Edits to a minibinder against a bacterial ester cyclase

The target was a bacterial ester cyclase: MTNKELISAYYQMWNDKDFDKANMICDKDIRFRGSLDITANGIDGFKEYAQMLIGVFPNLYHAVEMSVYENNMVAIYVTYTGTHDGTLFEYAPTGRRICYSGASFFQIRDGKIVSINILGDLNSLHKQLSE

The starting binder had this sequence: GEIVLDSEDLAKLSVEELERLIARYESPEFMAWFRRRYGPPGGEPQPGRMPEEQLRALHAFLIYVLKRALERRRARDAAAAS

Predicted starting complex, target first:
């Protein structure tokens, strides 16, 4: 897989909620830090994080806005949208539509994602959930 | 609609092509489009839309990526001419 194909497959996995695809696109020892500032290690840790997040936002959608590819590094500006339908941090489900952004930094080795480090706009998310 | 800047793709562009691309990204027309696409409508803060200062910083970063590609291409052309 090219780096562009790998990144496309990663976001399709999230948008289709087909997390078994992580077995093909991620390194078995992937290091993951999600938009909620939660770290997960390995494919099983990643899938556990993903299932938790989909439980909070069952219709979560990742819209890739900008991408920069340089060798084995990829930087993505992404917008997350969804409905707040599960407990998150101190917030019981609000039913509110949320929209927040994140910067995601991928490292790729041997056609697999070996690390993802995401910085989410948590200030915006907290503001939306508390209003 | 997404913006994609890939170093392998940029490396295929000539100096002249890179100069034209940079000029396009620096143009008032591009900046107006960029604000409309990613910035708050009407200039009012809006969730999920980039505040103006972040928008300007990201725009400058995209231009920086293009200018680095141009510098690399100029260095390659100079080395080939020597």
């Amino acid at each position: 897989m090219t780096n562009k194909e790998l990144i496309s497959a990663y976001y399709q996995m999230w948008n289709d909620k087909d997390f078994d695809k992580a077995n093909m696109i991620c390194d078995k020892d992937i290091r993951f830090r999600g938009s909620l500032d939660i770290t997960a290690n390995g494919i099983d840790g990643f899938k556990e994080y993903a299932q938790m997040l989909i439980g909070v936002f069952p219709n979560l959608y990742h819209a890739v806005e900008m991408s920069v590819y340089e060798n084995n590094m990829v930087a993505i500006y992404v917008t997350y949208t969804g409905t707040h339908d599960g407990t998150l941090f101190e917030y019981a489900p609000t039913g509110r539509r949320i929209c927040y952004s994140g910067a995601s930094f991928f490292q790729i080795r041997d056609g697999k994602i070996v690390s993802i480090n995401i910085l989410g706009d948590l200030n915006s998310l907290h503001k939306q959930l508390s209003e | 609609g997404e913006i994609v800047l890939d170093s392998e793709d940029l490396a295929k562009l000539s100096v002249e092509e890179l100069e034209r691309l940079i000029a396009r990204y620096e143009s008032p027309e591009f900046m107006a489009w960029f604000r409309r696409r990613y910035g708050p409508p009407g200039g009012e803060p809006q969730p999920g839309r980039m505040p103006e200062e972040q928008l300007r910083a990201l725009h400058a970063f995209l231009i920086y990526v293009l200018k680095r590609a141009l510098e690399r291409r100029r260095a390659r052309d100079a080395a080939a001419a020597s």

All structures and outcomes were computed rather than measured, and may not reflect real binding.

The first trial made Pro47Leu in a binder loop, where the proline rested against target Gln128. The edit seemed to leave predicted affinity intact, and the starting design remained the incumbent. The variant could not be placed reliably, so the leucine's contacts were unknown.

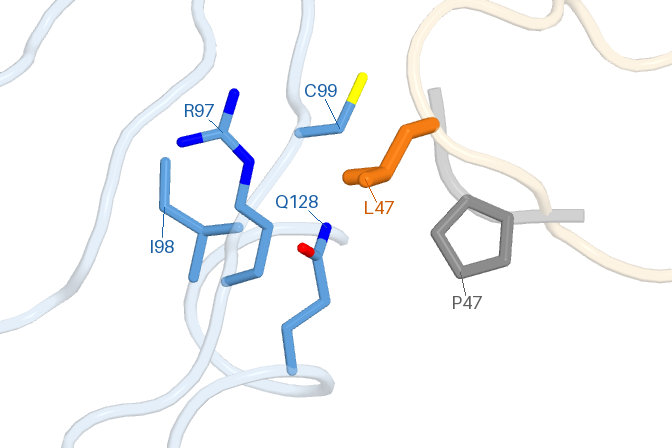
Pro47Leu overlaid on the earlier pose near target Cys99 and Gln128, with the old side chain gray, the new one orange and target residues blue. Only one of the repeated predictions is pictured each time, with dashes for its possible hydrogen bonds; the discussion ignores those that don't recur across predictions.

The second trial combined Glu2Trp and Ile3Val. Binder Glu2 touched target Val64, while Ile3, in the binder's strand, lay against target Met66 and shared backbone hydrogen bonds with Glu65 and Ser67. With these edits, affinity was expected to decrease, and both were dropped. No dependable pose emerged to show whether the bulky tryptophan or the shorter valine was responsible.

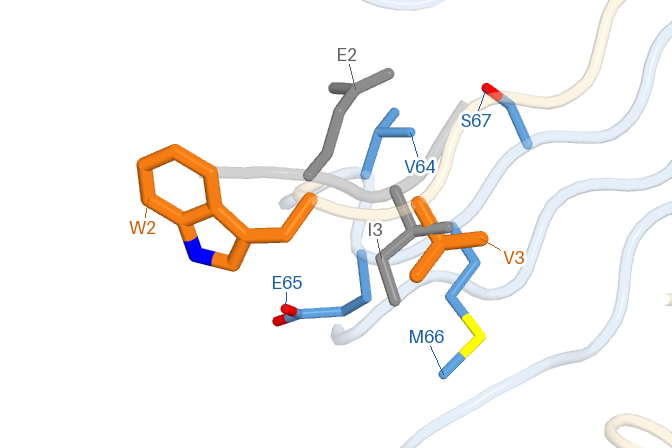
Glu2Trp and Ile3Val beside target Val64, Glu65, Met66 and Ser67.

The third trial paired Glu2Thr, again beside target Val64, with Ser7Ala. Ser7, in the binder's first helix, hydrogen-bonded to the backbone of target Tyr69 and touched Glu70. The pair tended to leave modelled binding alone and was not kept. The new contacts were uncertain, but the result suggested that the serine hydroxyl was dispensable.

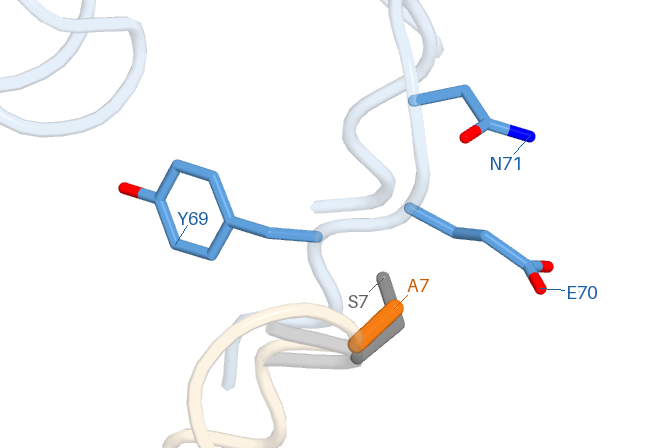
Ser7Ala beside target Tyr69, Glu70 and Asn71.

The fourth trial, Glu2Lys, reversed the charge of the loop residue touching target Val64. No effect on affinity was expected, and the incumbent stood. Although the pose was unresolved, charge at this position appeared to matter little.

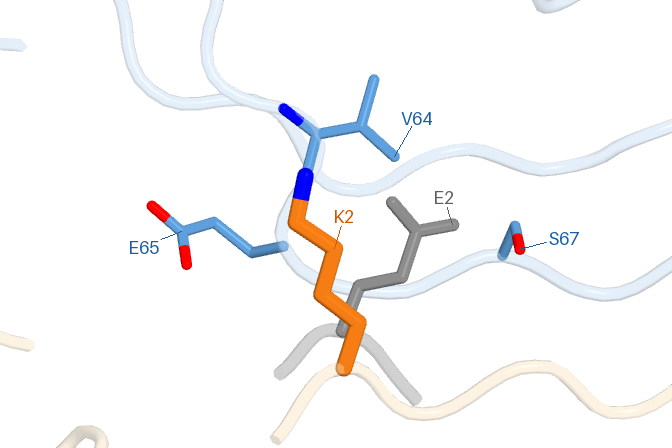
Glu2Lys beside target Val64, Glu65 and Ser67.

The fifth trial made Val4Glu in the binder's strand and Met50Leu in the loop before its fourth helix. The valine had contacted target Tyr69, and the methionine target Tyr77. Together the edits raised predicted affinity, and both were carried forward. Glu4 formed a salt bridge with target Lys4, and Leu50 stayed against Tyr77. Binder Pro47 reached target Cys99, and the backbones of binder Gly48 and Arg49 gained hydrogen bonds to target Tyr77 and Ser101, respectively. Binder Ile3 lost its bond to target Glu65, and binder Tyr38 its contact with Met66. The new charge pair or a better-seated loop could have explained the gain, but neither edit was tested alone.

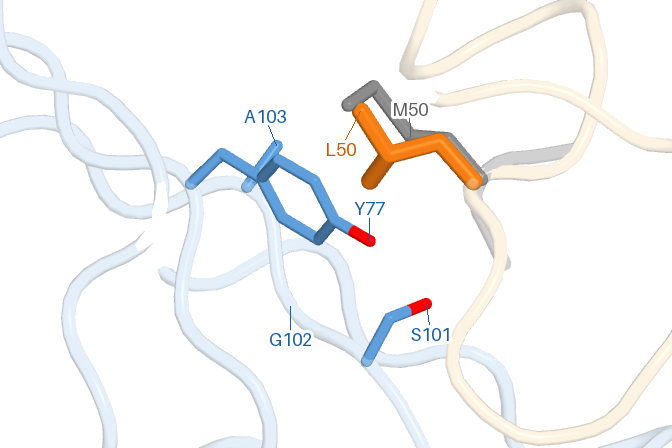
Met50Leu near target Tyr77, Ser101 and Ala103, with the old binder overlaid on the new pose.

The sixth trial, Leu50Trp, replaced the leucine lying against target Tyr77. The mutant showed diminished binding in the prediction and was discarded. Its placement was uncertain, though the double ring may have been too large for the site.

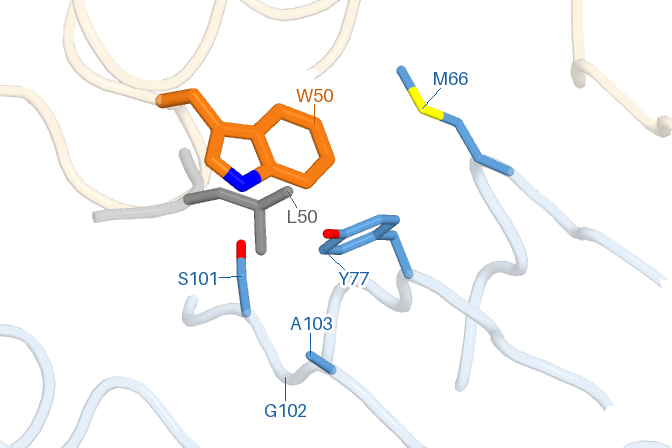
Leu50Trp among target Met66, Tyr77, Ser101 and Ala103.

The seventh trial changed the same contact with target Tyr77 through Leu50Arg. This seemed to diminish predicted affinity, so leucine stayed. No reliable contacts were obtained, but burying a charge where a nonpolar side chain had sat would plausibly be costly.

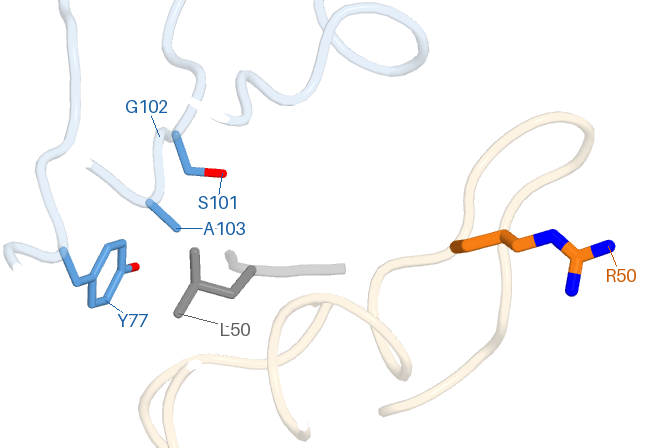
Leu50Arg overlaid on the earlier pose near target Tyr77, Ser101 and Ala103.

The eighth trial combined Asp6Asn and Ala57Glu. Asp6, in the binder's strand, touched target Tyr69 and formed a salt bridge with Lys4, while Ala57, in its fourth helix, only grazed target Phe105. With both edits, affinity was predicted to decrease, and neither was retained. Asn6 still met Tyr69 but lost Lys4, Glu57 merely brushed target Phe105 and Leu119, and binder Tyr38 regained target Met66. The cost may have come from the broken salt bridge, from an acid beside hydrophobic residues, or from both.

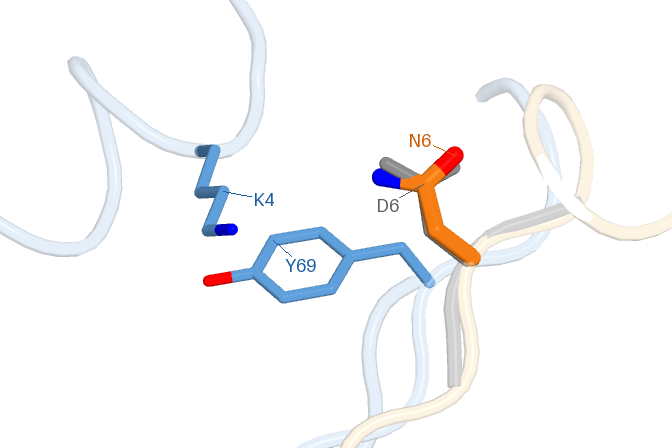
Asp6Asn beside target Lys4 and Tyr69.

The ninth trial, Leu50Tyr, returned to the leucine against target Tyr77. This edit worsened modelled binding greatly and was rejected. There was no trustworthy pose to inspect, but the hydroxyl at the ring's tip may have lacked room or a hydrogen-bonding partner.

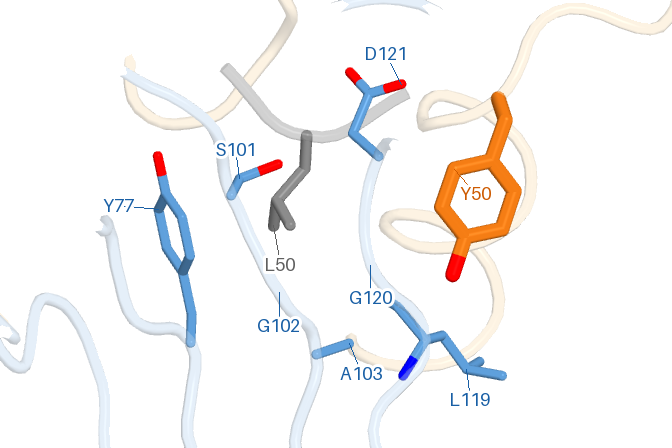
Leu50Tyr overlaid on the earlier pose near target Tyr77, Ser101, Leu119 and Asp121.

The tenth trial joined Ser7His with Gly48Tyr. Binder Ser7 shared a backbone hydrogen bond with target Tyr69 and touched Glu70, while the backbone of binder Gly48 bonded to target Tyr77 and Cys99. The predicted effect on affinity was detrimental, and the incumbent was unchanged. Both edits put rings in place of small residues lying close to the target, but the pose was too uncertain to identify a cause.

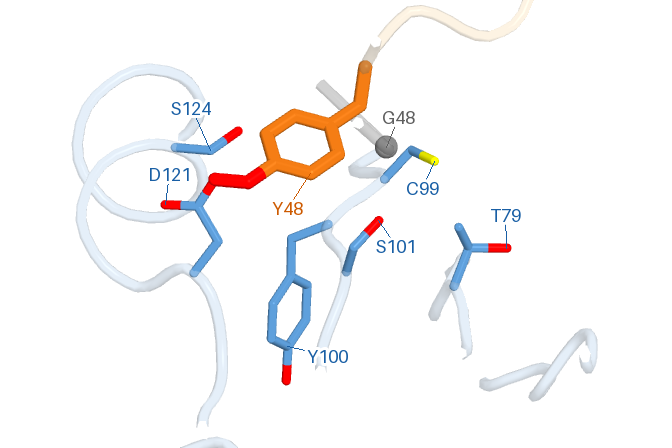
Gly48Tyr near target Thr79, Cys99, Tyr100 and Ser101.

The eleventh trial made Leu62Ile in the binder's fourth helix, where the leucine contacted target Met66 and Val68. The edit raised computed affinity and entered the incumbent. Isoleucine, similarly hydrophobic but branched nearer the backbone, retained Val68 and gave up Met66. These contacts did not explain the gain.

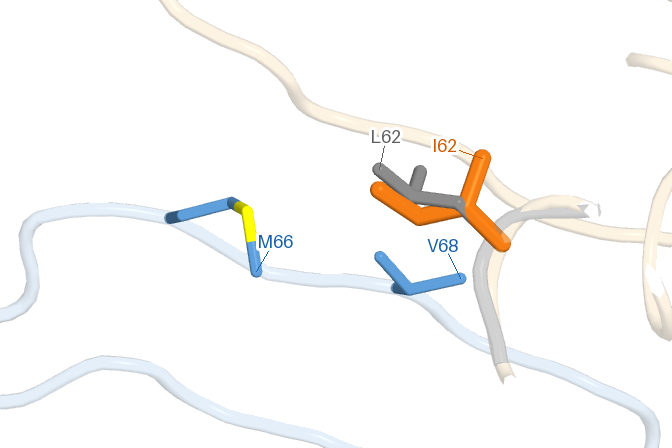
Leu62Ile beside target Met66 and Val68.

The twelfth trial tested Gly48Tyr alone, at the loop glycine whose backbone bonded to target Tyr77 and Cys99. The mutant's predicted binding was sharply diminished, and glycine was kept. The tyrosine preserved the bond to Tyr77 and lay against target Thr79, Thr81 and Cys99, but the backbone bond to Cys99 disappeared, and binder Pro47 left target Gln128. Glycine probably allowed a loop shape or close approach that added side-chain packing could not replace.

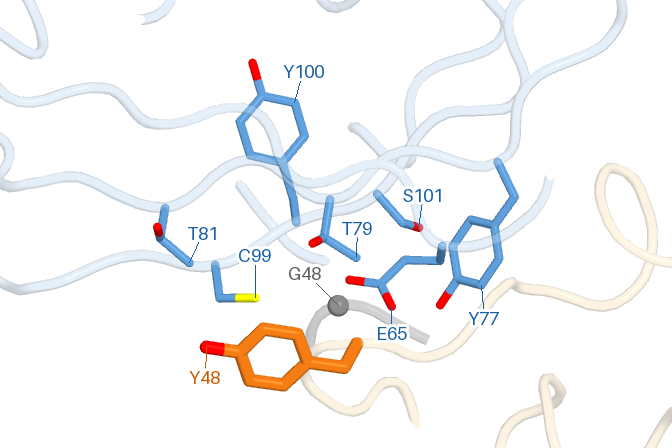
Gly48Tyr among target Tyr77, Thr79, Thr81 and Cys99.

The thirteenth trial, Val65Ala, shortened a residue of the binder's fourth helix that touched target Val68 and Glu70. It seemed to enhance predicted affinity and was carried forward. Ala65 kept only Glu70, and binder Ile62 lost target Val68. However, binder Phe61 gained target Glu70 and Val74, and binder Arg68 also reached Glu70. Alanine, which is small and favors helices, may have let its neighbors settle more closely on the target.

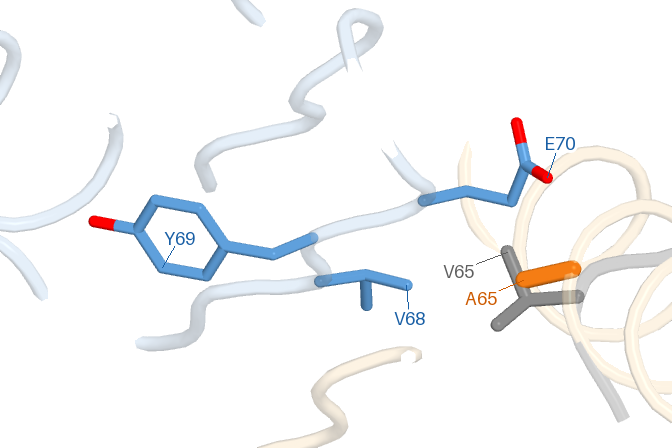
Val65Ala beside target Val68, Tyr69 and Glu70.

The fourteenth trial made Leu58Met in the same helix, where the leucine met target Ala103 and Phe105. With this edit, affinity was expected to stay put, and it was not adopted. Methionine kept those partners and added target Met66, Ala75 and Ile76. Its wider reach may have been offset by the cost of ordering a more flexible side chain.

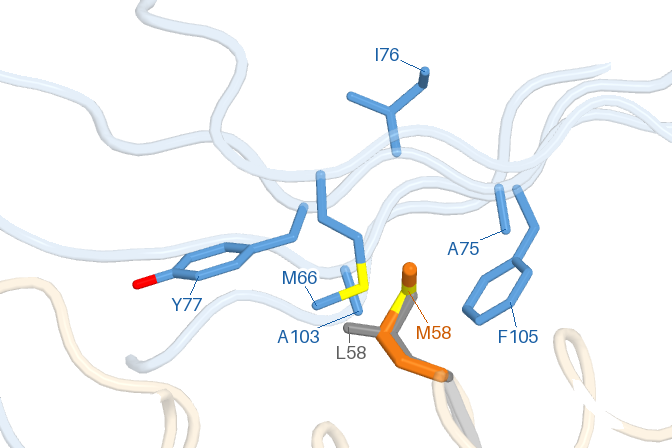
Leu58Met among target Met66, Ala75, Ile76, Ala103 and Phe105.

The fifteenth trial, Leu50Phe, again replaced the loop leucine against target Tyr77. This edit improved modelled binding and was retained. The ring contacted target Glu65, Met66, Tyr77, Val78, Thr79 and Ser101. Binder Pro45 reached target Asn123, the backbone of binder Gln46 bonded to target Ser124, and binder Glu53 met target Leu119. In exchange, binder Tyr38 and Gly48 lost their links to Tyr77, and binder Pro47 left target Cys99. The site apparently suited a flat, nonpolar ring without tryptophan's bulk or tyrosine's hydroxyl, although those residues had been tested in an earlier incumbent.

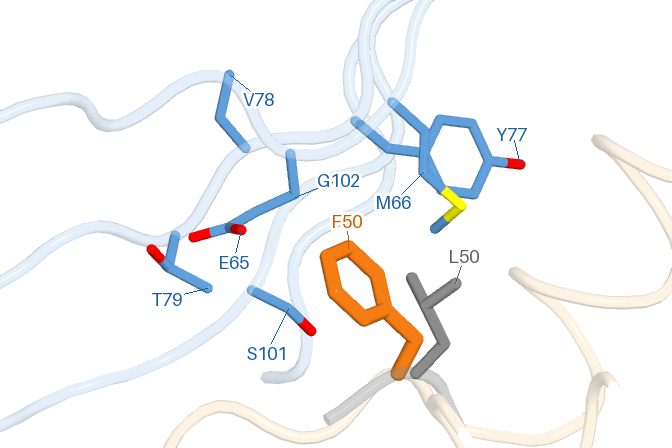
Leu50Phe among target Glu65, Met66, Tyr77, Val78, Thr79 and Ser101.

The sixteenth trial combined Gly48Phe and Arg68Lys. The glycine shared a backbone hydrogen bond with target Cys99, and the arginine, in the binder's fourth helix, lay against target Glu70. The predicted effect on affinity was strongly detrimental, and both edits were dropped. Lys68 still touched Glu70, whereas Phe48 traded the backbone bond for packing against target Thr81 and Cys99. Binder Phe50 lost target Met66 and Val78, while binder Gln54 gained target Gly102. The resemblance to Gly48Tyr pointed to the loss of glycine, though a contribution from Arg68Lys could not be excluded.

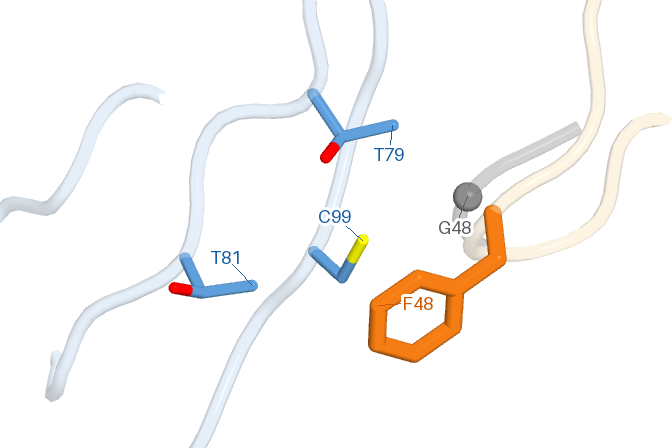
Gly48Phe beside target Thr79, Thr81 and Cys99.

The seventeenth trial, Ala65Lys, put a positive charge where the alanine touched target Glu70. It lowered computed affinity greatly, and alanine stayed. The lysine formed a salt bridge with Glu70 and touched target Val68, but the binder shifted. Binder Glu2 gained target Glu65, and binder Glu4 met target Tyr69 and paired with Lys4. Meanwhile, binder Ser7, Phe34 and Pro45 lost their respective links to target Asn71, Met66 and Asn123. The long side chain probably displaced a helix that fitted best with a small residue there.

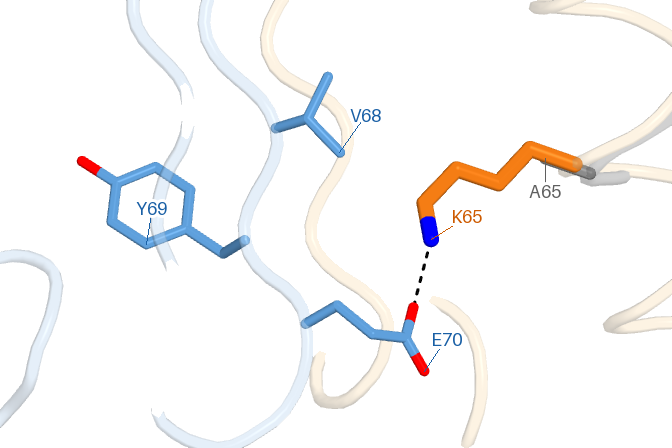
Ala65Lys near target Val68, Tyr69 and Glu70, with the old binder overlaid on the new pose.

The best design came from the fifteenth trial and carried Val4Glu, Met50Phe, Leu62Ile and Val65Ala relative to the start. It was predicted to bind far better than the starting design, and its interface was modelled with confidence.

Its sequence was: GEIELDSEDLAKLSVEELERLIARYESPEFMAWFRRRYGPPGGEPQPGRFPEEQLRALHAFIIYALKRALERRRARDAAAAS

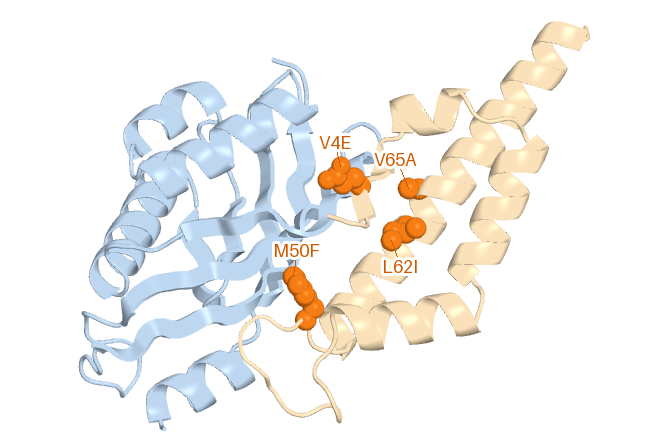
The final complex, with the target pale blue, the binder pale orange and side chains that differ from the start as orange spheres.

Overall, the predictions favored a binder that engaged this target through a strand, a loop and a helix. In and just beyond the strand, binder Ile3, Leu5 and Ser7 paired their backbones with target Ser67 and Tyr69, and the acidic binder Asp6 formed a salt bridge with target Lys4. Binder Glu4 had no such bridge in the final model, leaving its value uncertain. The loop did best with glycine at binder position 48, bonded to the backbone of target Cys99, and phenylalanine at 50, seated beside target Tyr77.

Along the helix, the hydrophobic binder residues Leu58, Phe61 and Ile62 covered a patch including target Met66, Val68 and Phe105. The polar binder Gln54 hydrogen-bonded to target Ser101 and the Leu119 backbone, and binder Arg72 paired with target Glu70, although neither was varied. The predictions favored isoleucine at binder position 62 and a small alanine at 65. They disfavored aromatic rings at 48, tryptophan, tyrosine or arginine at 50, and lysine at 65. New contacts, even a salt bridge, did not pay when they came with a shifted binder or the loss of the loop's backbone bond to target Cys99.